# Fitting an antibody to a DUF2442 protein

A methionine sits on a short loop between two strands of the target, a DUF2442 domain-containing protein from Dyadobacter. Its flexible, oily side chain belongs to a site otherwise rich in charged residues. The binder is an antibody Fv.

Target sequence: MIDIADDLDRMILDSGLQIRHFGFARDLDLALFILTNKRVITRSLSSFPDLKKAEDYDLDQYRISEMGIHWPELDVDISLRGLLQEEKVLTK

Starting design: VH: QVQLKQSGAELVRPGASVKLSCKASGYYFAFVLFNWLKKRPGQGLEWIARINPYDGYIYYNENFKDKATLTAEKSSSNVYMQLSSLTSEDSAVYFCARQYWPYAYRGSGPLDVWGTGTTVTVSS VL: DIVMTQSQKFMSTSGGDRVSITCKTSQNVGDSVAWFQQKPGQSPKLLIYSASKRVTGVSDRFTGSGSGTEFIFTISYAQSEDLADYFCHQYYRNRQTFGAGTKLELK

The predicted pose of the binder on its target:
């Protein structure tokens, strides 16, 4: 059994922080996750191979939940917790 | 410690519906996903659907979209699956199982905690 | 769907021997493969995840290896308590799939 206890999960729940919008720029290899606090998480679109290979129309067909962002037609789900945790590692 | 308790065995008539429950005990986190699975004798496990009980987001196996409906009660740590229009093909053991979802891309963990299973028998 | 193929439906042991079960996937699943043990009337028990990581408390007699499309599960010293069904499982895609299982039996 994998234990799940994490201050990051608690902070997300307490603050109500969520993804608000997704954008991309293929020519710059950019994926942009705009948060409810107006911060932007920037990643390489290539970090998400199933998003990179998808058509622009399909990339626009995302759904946002409190805990993440989802592309049901692409079978891709990205957790907000994972983005924030990776952001801390990448920006140090 | 997380434990998954499932509701008891069901004997039901064809055409009826049944609602199965799965309760987590212990602590509960927003990035834990709960899955329902079907096991028939002589067949491998089939994945039915998954729900994040905190925000209600659900994925269905397309083969079960017209059969299964998942709901959750966040306050009681209960996850439910309703099976509708029951036939003999729905007679099976149904498991719930949890899955941690901590990472961004392809970031789901394994099905690490399982319920004890609920046997559904559809009578003729 | 990603098809998970376990070519051996049955494996036999006389006790104390090494048993290996292969799982092949129809698509690359990275290392997102798990191995389960299931005894009659019981729930599946997770033994190995991420292809090779043992769950805490699981005997070191159980090991896993592989990546991509081929995975191997090994019991180094098979014991009577190991008589069970063993499945592979991929959790790479949301539409999760399972091998049909391999039953370990006594010779």
């Amino acid at each position: 059994m994998i234990d799940i206890a994490d201050d990051l999960d608690r902070m997300i729940l307490d603050s109500g922080l969520q993804i608000r919008h997704f954008g991309f720029a293929r020519d710059l290899d950019l994926a942009l996750f705009i948060l409810t606090n107006k911060r932007v998480i920037t990643r390489s679109l290539s970090s998400f191979p199933d998003l990179k290979k998808a058509e622009d129309y399909d990339l626009d067909q995302y759904r946002i939940s409190e805990m993440g962002i989802h592309w049901p037609e692409l079978d891709v789900d990205i957790s907000l917790r994972g983005l924030l945790q990776e952001e801390k590692v990448l920006t140090k | 410690q997380v434990q998954l308790k499932q509701s008891g065995a069901e004997l039901v008539r064809p055409g009826a519906s049944v609602k199965l429950s799965c309760k987590a005990s212990g602590y509960y986190f927003a990035f834990v996903l709960f899955n329902w699975l079907k096991k028939r004798p002589g067949q491998g496990l089939e994945w039915i659907a998954r729900i994040n009980p905190y925000d209600g987001y659900i994925y269905y196996n397309e083969n079960f979209k017209d059969k299964a409906t998942l709901t959750a009660e966040k306050s009681s740590s209960n996850v439910y699956m309703q099976l509708s229009s029951l036939t003999s093909e729905d007679s099976a053991v149904y498991f719930c199982a949890r899955q941690y979802w901590p990472y961004a891309y392809r970031g789901s963990g394994p099905l690490d905690v399982w319920g004890t299973g609920t046997t559904v028998t559809v009578s003729s | 769907d990603i098809v998970m193929t376990q070519s051996q439906k049955f494996m036999s042991t006389s006790g104390g021997d090494r048993v290996s079960i292969t799982c092949k996937t129809s698509q690359n699943v990275g290392d997102s493969v798990a191995w389960f043990q299931q005894k009659p009337g019981q729930s599946p028990k997770l033994l190995i995840y991420s292809a090779s990581k043992r769950v805490t408390g699981v005997s070191d007699r159980f090991t896993g290896s592989g990546s991509g499309t081929e995975f191997i599960f090994t019991i180094s010293y098979a014991q009577s308590e190991d008589l069970a069904d063993y499945f592979c499982h991929q959790y790479y895609r949301n539409r999760q799939t399972f091998g049909a299982g391999t039953k370990l039996e006594l010779k």

All structures and outcomes here are computed, with each mutation's effect inferred from a model of the interface and never measured. Numbering runs sequentially along each chain, without an antibody numbering scheme. Binder residues are marked heavy or light, and unmarked residues belong to the target. Each variant is made from, and compared with, the baseline, meaning the best design so far.

## 1. Heavy Y57R/Y105L

Heavy Tyr57, in CDR-H2, rests against Arg63 and His70. Heavy Tyr105, in CDR-H3, covers Phe48 and Pro49 and hydrogen-bonds to Asp50. What happens when they become arginine and leucine?

Result: The variant scores far below the baseline and cannot be placed reliably. Arginine may be repelled by Arg63, and leucine cannot make the hydrogen bonds, but their effects are not separable.

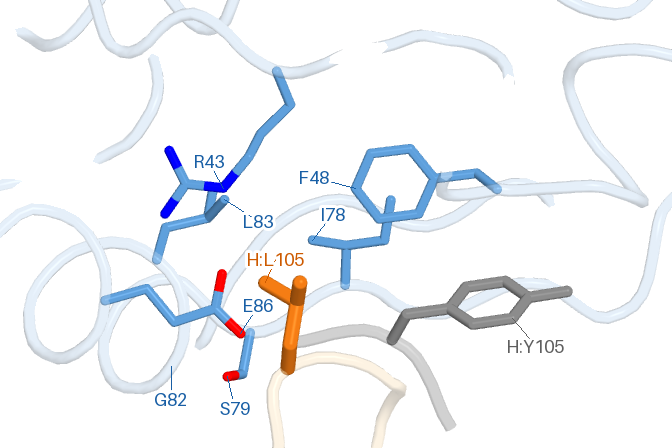
Heavy Y105L near Phe48, Ile78 and Leu83, with the old side chain gray, the new one orange and target residues blue. In every panel, a dashed line is a polar contact in that particular model; the discussion ignores those that don't recur across predictions.

## 2. Heavy F31L/D55N/Y100W/A104Y

Heavy Phe31, in CDR-H1, nestles among Asp9, Ile12, Met67 and Arg81. Heavy Asp55 hydrogen-bonds to Ser65 and the backbone of Glu66 and Met67. Heavy Tyr100 touches Ile4, and heavy Ala104 meets Gly82 and Leu83. How does changing all four play out?

Result: Predicted binding is sharply reduced, and the pose is uncertain. Leucine may underfill its hollow, or tyrosine may crowd the helix at Gly82, among other possibilities.

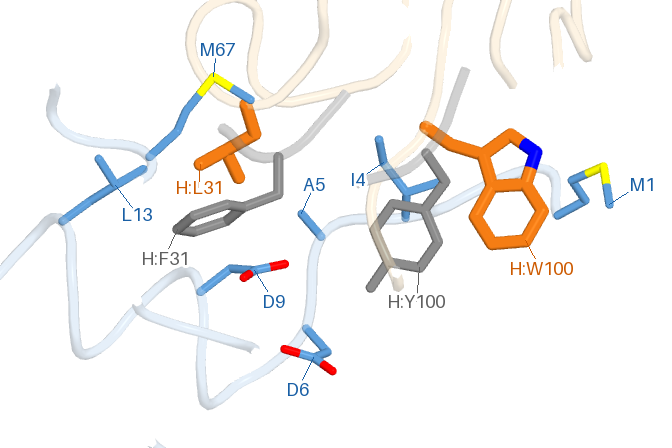
Heavy F31L/Y100W near Ile4, Asp9, Leu13 and Met67.

## 3. Heavy F29I/N52E/Y105M/R106S

Heavy Phe29 lies against Ile4 and Ala5, and heavy Asn52 grazes Met67. Heavy Tyr105 and heavy Arg106 both hold Asp50, the latter through a salt bridge. How do these four replacements compare?

Result: The variant is predicted to bind more weakly, in a shifted pose. Heavy Glu52 gains a salt bridge to Arg63 and hydrogen bonds to Ser65 and His70, but the other new side chains only skim the target. Releasing Asp50 may outweigh the gain.

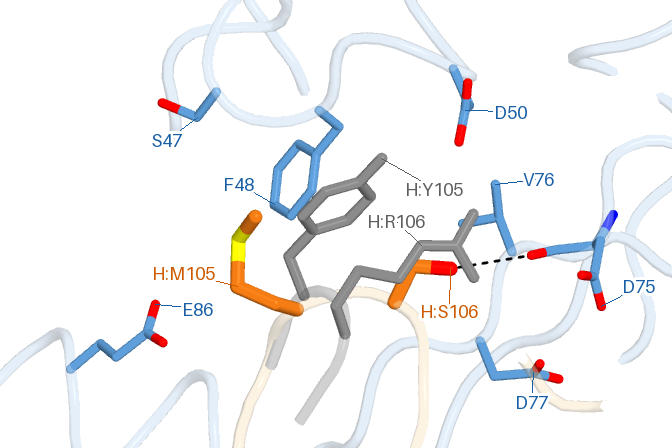
Heavy Y105M/R106S near Phe48, Asp50 and Asp75.

## 4. Heavy D55L/Y105F

Heavy Asp55 bonds to the Ser65–Met67 stretch, and heavy Tyr105 to Asp50. What follows when both turn nonpolar?

Result: The pair is predicted to be very damaging, leaving no dependable pose. Phenylalanine keeps the ring, but neither new side chain can hydrogen-bond, which plausibly explains the loss.

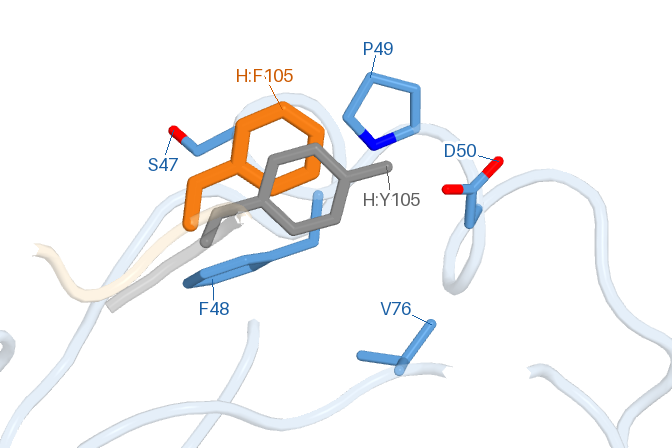
Heavy Y105F near Phe48, Pro49 and Asp50.

## 5. Heavy D55N/Y57N/A104Q/Y105K

Heavy Asp55 and heavy Tyr57 meet the Ser65 and His70 region, heavy Ala104 touches Gly82 and Leu83, and heavy Tyr105 covers Phe48 and Pro49. How do three amides and a lysine fare there?

Result: They score well below the baseline, and the model settles on no clear arrangement. Losing two aromatic faces and the aspartate's charge could each contribute.

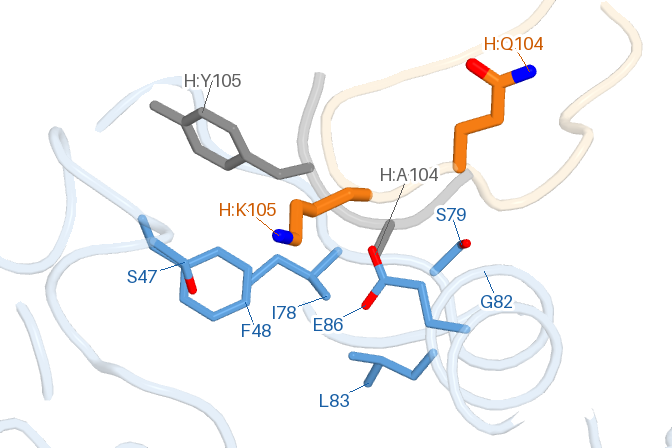
Heavy A104Q/Y105K near Phe48, Gly82, Leu83 and Glu86.

## 6. Heavy Y54E/Y57M

In CDR-H2, heavy Tyr54 leans on Leu13, Glu66 and Met67, and heavy Tyr57 on Arg63 and His70. What do glutamate and methionine do in their place?

Result: Predicted binding is reduced. Heavy Met57 still reaches His70, but heavy Glu54 leaves Leu13 and Met67 and sits near the like-charged Glu66. Repulsion may also explain why neighboring heavy Asp55 loses its bonds to Ser65 and the Glu66 backbone.

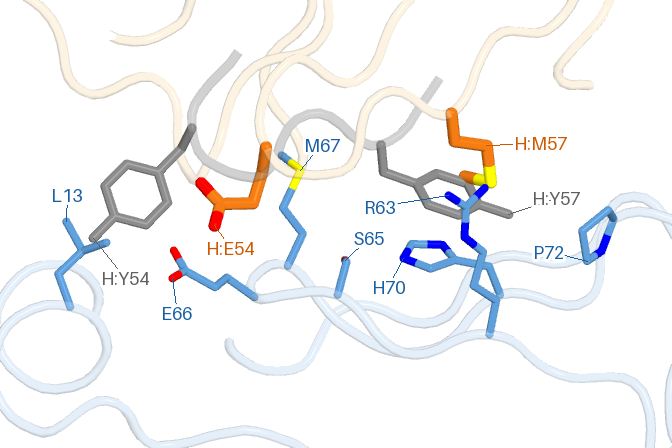
Heavy Y54E/Y57M near Leu13, Glu66, Met67 and His70.

## 7. Heavy Y103F and light R93T

Heavy Tyr103 bonds to Ser79 through its backbone. Light Arg93, in CDR-L3, forms a salt bridge with Asp50, though close to the positive Lys53. What is the effect of phenylalanine and threonine?

Result: The variant scores below the baseline. Heavy Phe103 keeps the backbone bond, while light Thr93 merely brushes Asp75. The missing salt bridge is the visible difference, though the mutation is not tested alone.

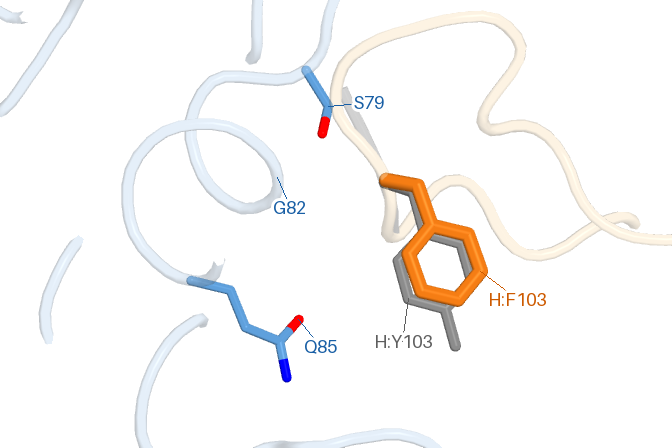
Heavy Y103F near Ser79, Gly82 and Gln85.

## 8. Heavy Y27N/Y57F/Y105F/D112W

Heavy Tyr27 touches Ile4, heavy Tyr57 meets Arg63 and His70, heavy Tyr105 bonds to Asp50, and heavy Asp112 grazes Met1 and Ile2. How does this reshuffling of aromatic groups score?

Result: The variant is predicted to bind far more weakly, with no trustworthy pose. The hydroxyl of heavy Tyr105 is again missing, but the other mutations could matter as much.

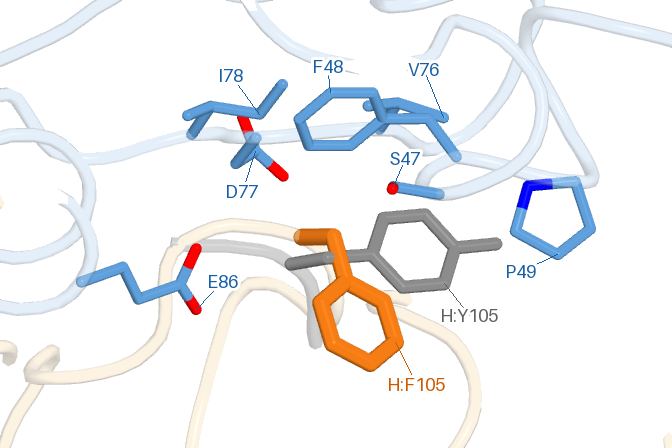
Heavy Y105F near Phe48, Pro49 and Asp77.

## 9. Heavy Y54L/D55I/Y100M/R106T

Heavy Tyr54 and heavy Asp55 hold the Met67 loop, heavy Tyr100 touches Ile4, and heavy Arg106 pairs with Asp50. What comes of these mostly aliphatic replacements?

Result: Predicted binding drops steeply, and the placement is unreliable. Isoleucine cannot accept the loop's hydrogen bonds and threonine cannot form a salt bridge, so polar anchors are probably lost on both sides of the site.

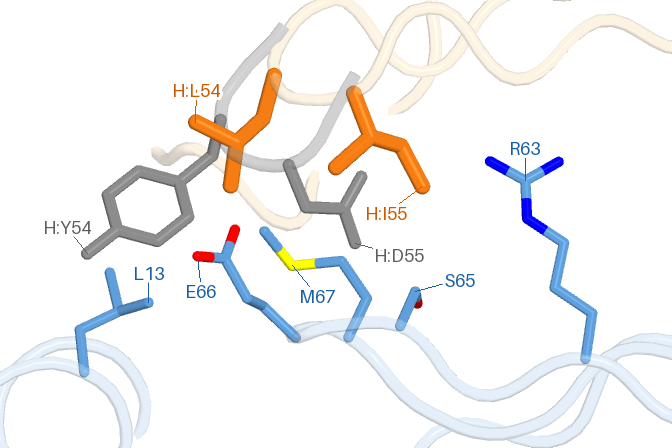
Heavy Y54L/D55I near Leu13, Ser65, Glu66 and Met67.

## 10. Heavy P102L/L111M

In CDR-H3, heavy Pro102 lightly brushes Ser79, Arg81, Gly82 and Gln85, while heavy Leu111 makes no lasting contact. Do leucine and methionine change the picture?

Result: Predicted binding is essentially unchanged, and the baseline stays. Heavy Leu102 remains peripheral and heavy Met111 out of contact. The backbone bond to Ser79 passes from heavy Tyr103 to heavy Ala104, suggesting that the loop can adjust.

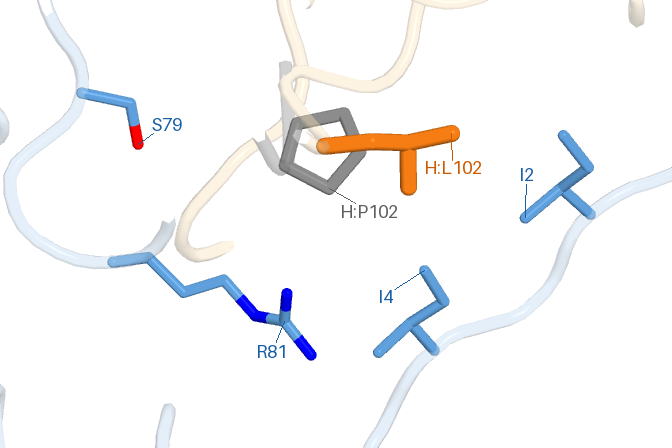
Heavy P102L near Ile4, Ser79 and Arg81.

## 11. Heavy L33F/P102Y/Y103G and light Q96H

Heavy Pro102 skims the Arg81 region, and heavy Tyr103 bonds to Ser79 by its backbone. Heavy Leu33 and light Gln96 have no stable target contact. What happens when all four change?

Result: Predicted binding is improved, and this variant becomes the baseline. Heavy Tyr102 lies against Ile4 and Arg81, and its backbone bonds to Arg81 and Gly82. Heavy Gly103 keeps the Ser79 bond, which needs no side chain, and light Arg93 adds a salt bridge to Asp75. Heavy Phe33 and light His96 stay out of contact. A better-seated CDR-H3 is a likely explanation, though no single mutation can be credited.

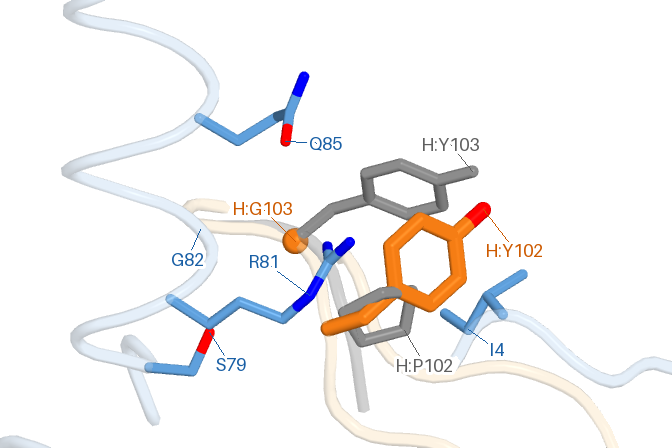
Heavy P102Y/Y103G near Ile4, Ser79, Arg81 and Gly82.

## 12. Heavy Y105N and light R93D

Heavy Tyr105 covers Phe48 and Pro49 and bonds to Asp50, while light Arg93 now bridges Asp50 and Asp75. How do asparagine and aspartate perform?

Result: The variant scores far below the baseline, and the pose moves. Heavy Asn105 makes only glancing contacts and light Asp93 no consistent ones. Asp50 loses both of these partners together, a plausible cause.

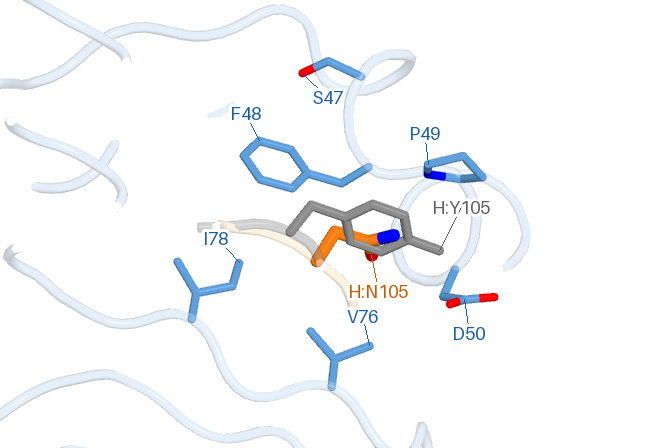
Heavy Y105N near Phe48, Pro49 and Asp50.

## 13. Heavy F29E/Y54F/Y100F and light R93E

Heavy Phe29 touches Ala5, and heavy Tyr54 meets Leu13 and Met67. Heavy Tyr100 contacts Ile2 and Ile4, bonding to the latter's backbone, and light Arg93 pairs with Asp50 and Asp75. What is the effect of adding two acids and removing two hydroxyls?

Result: The set is predicted to be tolerated, scoring level with the baseline, which is retained. Heavy Phe54 keeps Met67 and heavy Phe100 keeps Ile4, so the rings may suffice. Heavy Glu29 nears Asp9 and light Glu93 nears Asp75, and the contacts do not explain why these like charges go unpunished. The light Arg93 salt bridges appear dispensable in this setting.

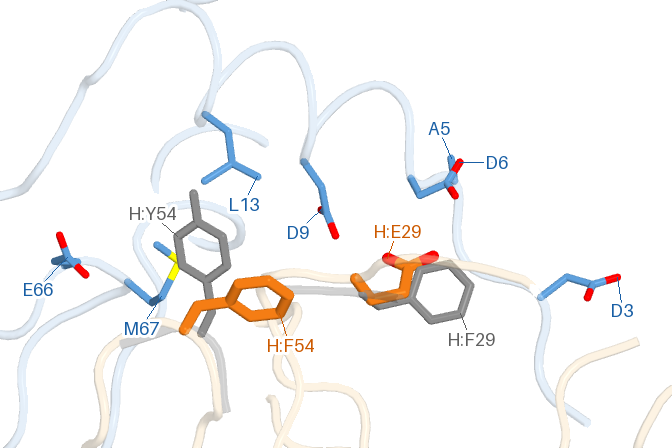
Heavy F29E/Y54F near Ala5, Asp9, Leu13 and Met67.

## 14. Heavy F31D/Y57H

Heavy Phe31 sits among Asp9, Ile12, Met67, Ser79 and Arg81, and heavy Tyr57 spans Arg63, Ser65 and His70. How do aspartate and histidine suit these places?

Result: The variant is predicted to bind much more weakly and has no convincing pose. Despite nearby Arg81, aspartate would put a charge against Ile12 and Met67 and beside Asp9, probably a poor trade for a ring. Histidine's share is unknown.

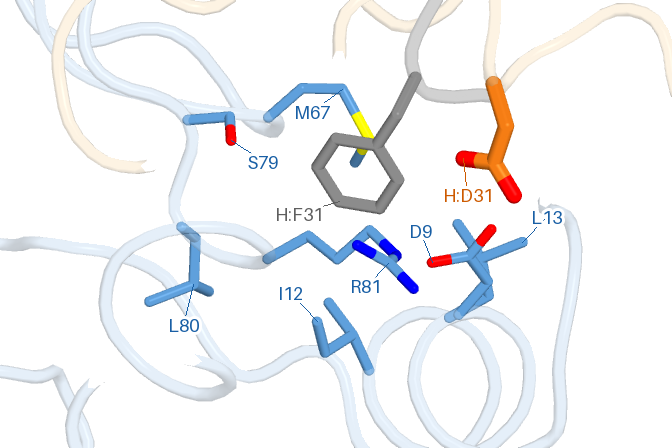
Heavy F31D, laid onto the earlier design's pose, near Asp9, Ile12, Met67 and Arg81.

## 15. Heavy Y100S/P110E

Heavy Tyr100 engages Ile2 and Ile4 near the target's N-terminus, while heavy Pro110 now has no persistent contact. What do serine and glutamate bring to CDR-H3?

Result: Predicted binding is greatly reduced. Neither new residue engages the target, the pose shifts, and heavy Asp55 loses its Ser65 bond. Serine is probably too small to reach Ile4, and removing the proline may also reshape the loop.

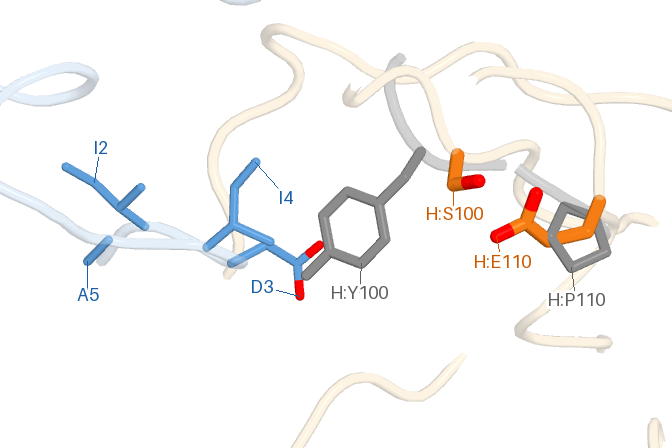
Heavy Y100S/P110E near Ile2, Asp3, Ile4 and Ala5.

## 16. Heavy F31T/Y54E

The rings of heavy Phe31 and heavy Tyr54 both touch Met67, the first also reaching Ile12 and Arg81, the second Leu13. What if they become threonine and glutamate?

Result: This combination is predicted to be highly damaging. In a displaced pose, heavy Thr31 retains only Asp9 and Met67. Heavy Glu54 bonds to the Glu66 backbone but again approaches its charge. The nonpolar patch around Met67 probably loses too much cover.

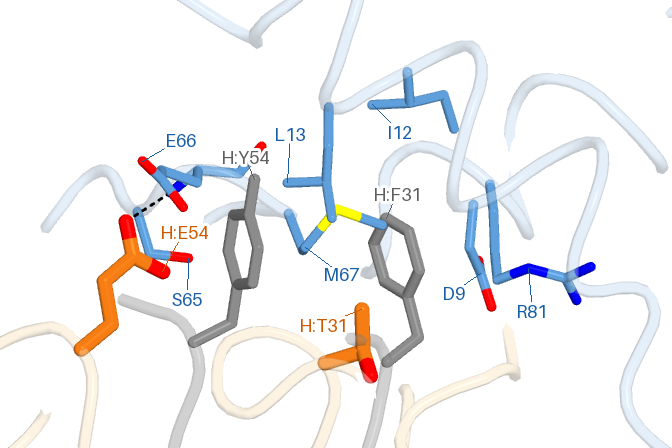
Heavy F31T/Y54E near Ile12, Leu13, Glu66 and Met67.

## 17. Light R93P/R95N

Light Arg93 bridges Asp50 and Asp75, and light Arg95 grazes Asp75. How does CDR-L3 respond to proline and asparagine?

Result: The variant falls far below the baseline in score. Both new residues only brush Asp75, and the distant bond from heavy Asp55 to Ser65 disappears. Since a variant with light Glu93 is tolerated, the lost salt bridges are an incomplete explanation. Proline may distort the loop, or losing both arginines may matter.

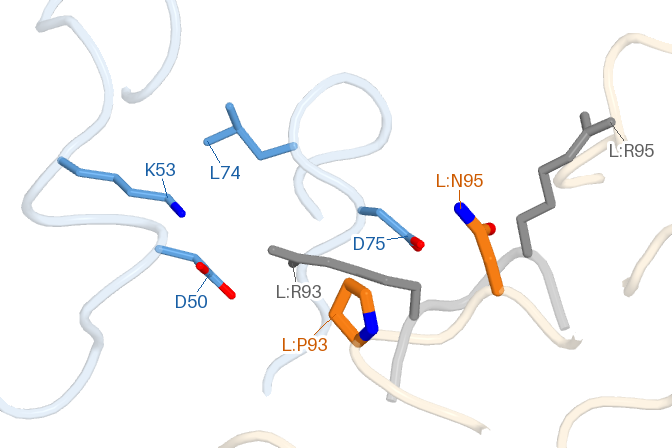
Light R93P/R95N near Asp50, Lys53 and Asp75.

## 18. Heavy Y28T/F29S

In CDR-H1, heavy Tyr28 has no regular target contact and heavy Phe29 touches Ala5. What happens when both rings give way to small hydroxyl-bearing side chains?

Result: The pair is predicted to be advantageous and is carried forward. Heavy Ser29 hydrogen-bonds to Asp9, and heavy Thr28 lightly contacts Ile2 through Ala5. A small donor plausibly suits this acidic edge better than a ring does, although the two mutations are not separated.

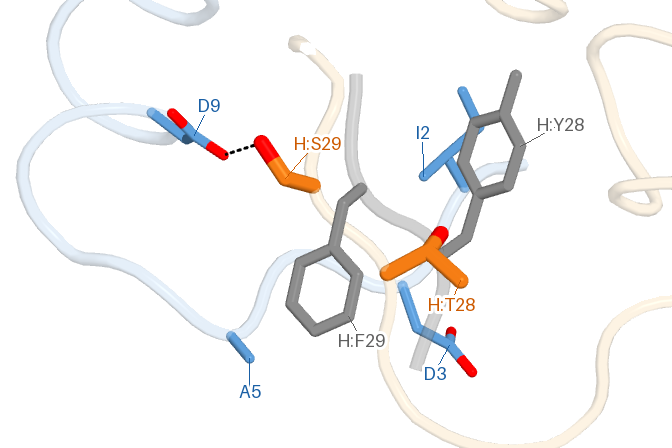
Heavy Y28T/F29S near Ile2, Asp3, Ala5 and Asp9.

## What this target wants from a binder

The best design is variant 18, carrying heavy Y28T/F29S/L33F/P102Y/Y103G and light Q96H. It scores far above the starting design, with a confidently modelled interface.

Final design: VH: QVQLKQSGAELVRPGASVKLSCKASGYTSAFVFFNWLKKRPGQGLEWIARINPYDGYIYYNENFKDKATLTAEKSSSNVYMQLSSLTSEDSAVYFCARQYWYGAYRGSGPLDVWGTGTTVTVSS VL: DIVMTQSQKFMSTSGGDRVSITCKTSQNVGDSVAWFQQKPGQSPKLLIYSASKRVTGVSDRFTGSGSGTEFIFTISYAQSEDLADYFCHQYYRNRHTFGAGTKLELK

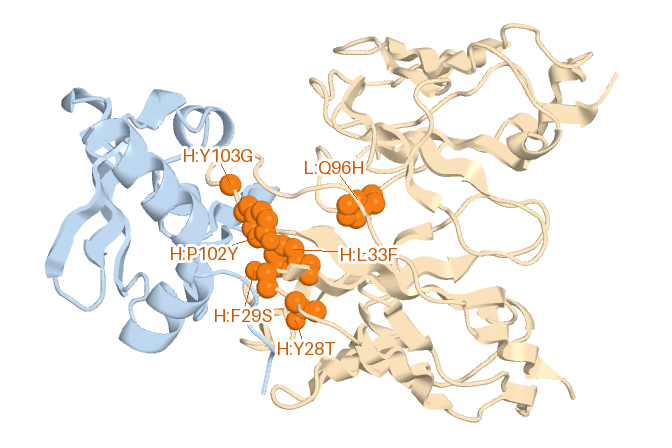
The final complex, with the target pale blue, the binder pale orange and side chains that differ from the start as orange spheres.

The predictions favor aromatic cover around Met67, supplied by heavy Phe31, heavy Tyr54 and heavy Trp101, the last never varied. Beside these, they favor heavy Asp55 to bond to the Ser65–Met67 stretch and heavy Tyr57 against His70. On the acidic side, they favor heavy Tyr105, with its ring on Phe48 and Pro49 and its hydroxyl available to Asp50. Heavy Arg106 and light Arg93 add salt bridges there, though the latter is replaceable in one variant, and light Asn94 bonds to Asp75 and Asp77.

The gains come with tyrosine at heavy 102 against Arg81, glycine at heavy 103 and a small hydrogen-bond donor at heavy 29 facing Asp9. The predictions disfavor smaller or charged residues at heavy 31, an acid at heavy 54, serine at heavy 100 paired with glutamate at heavy 110, and every tested replacement of heavy Asp55, heavy Tyr57, heavy Tyr105 or heavy Arg106. Because every variant combines mutations, these preferences remain inferences.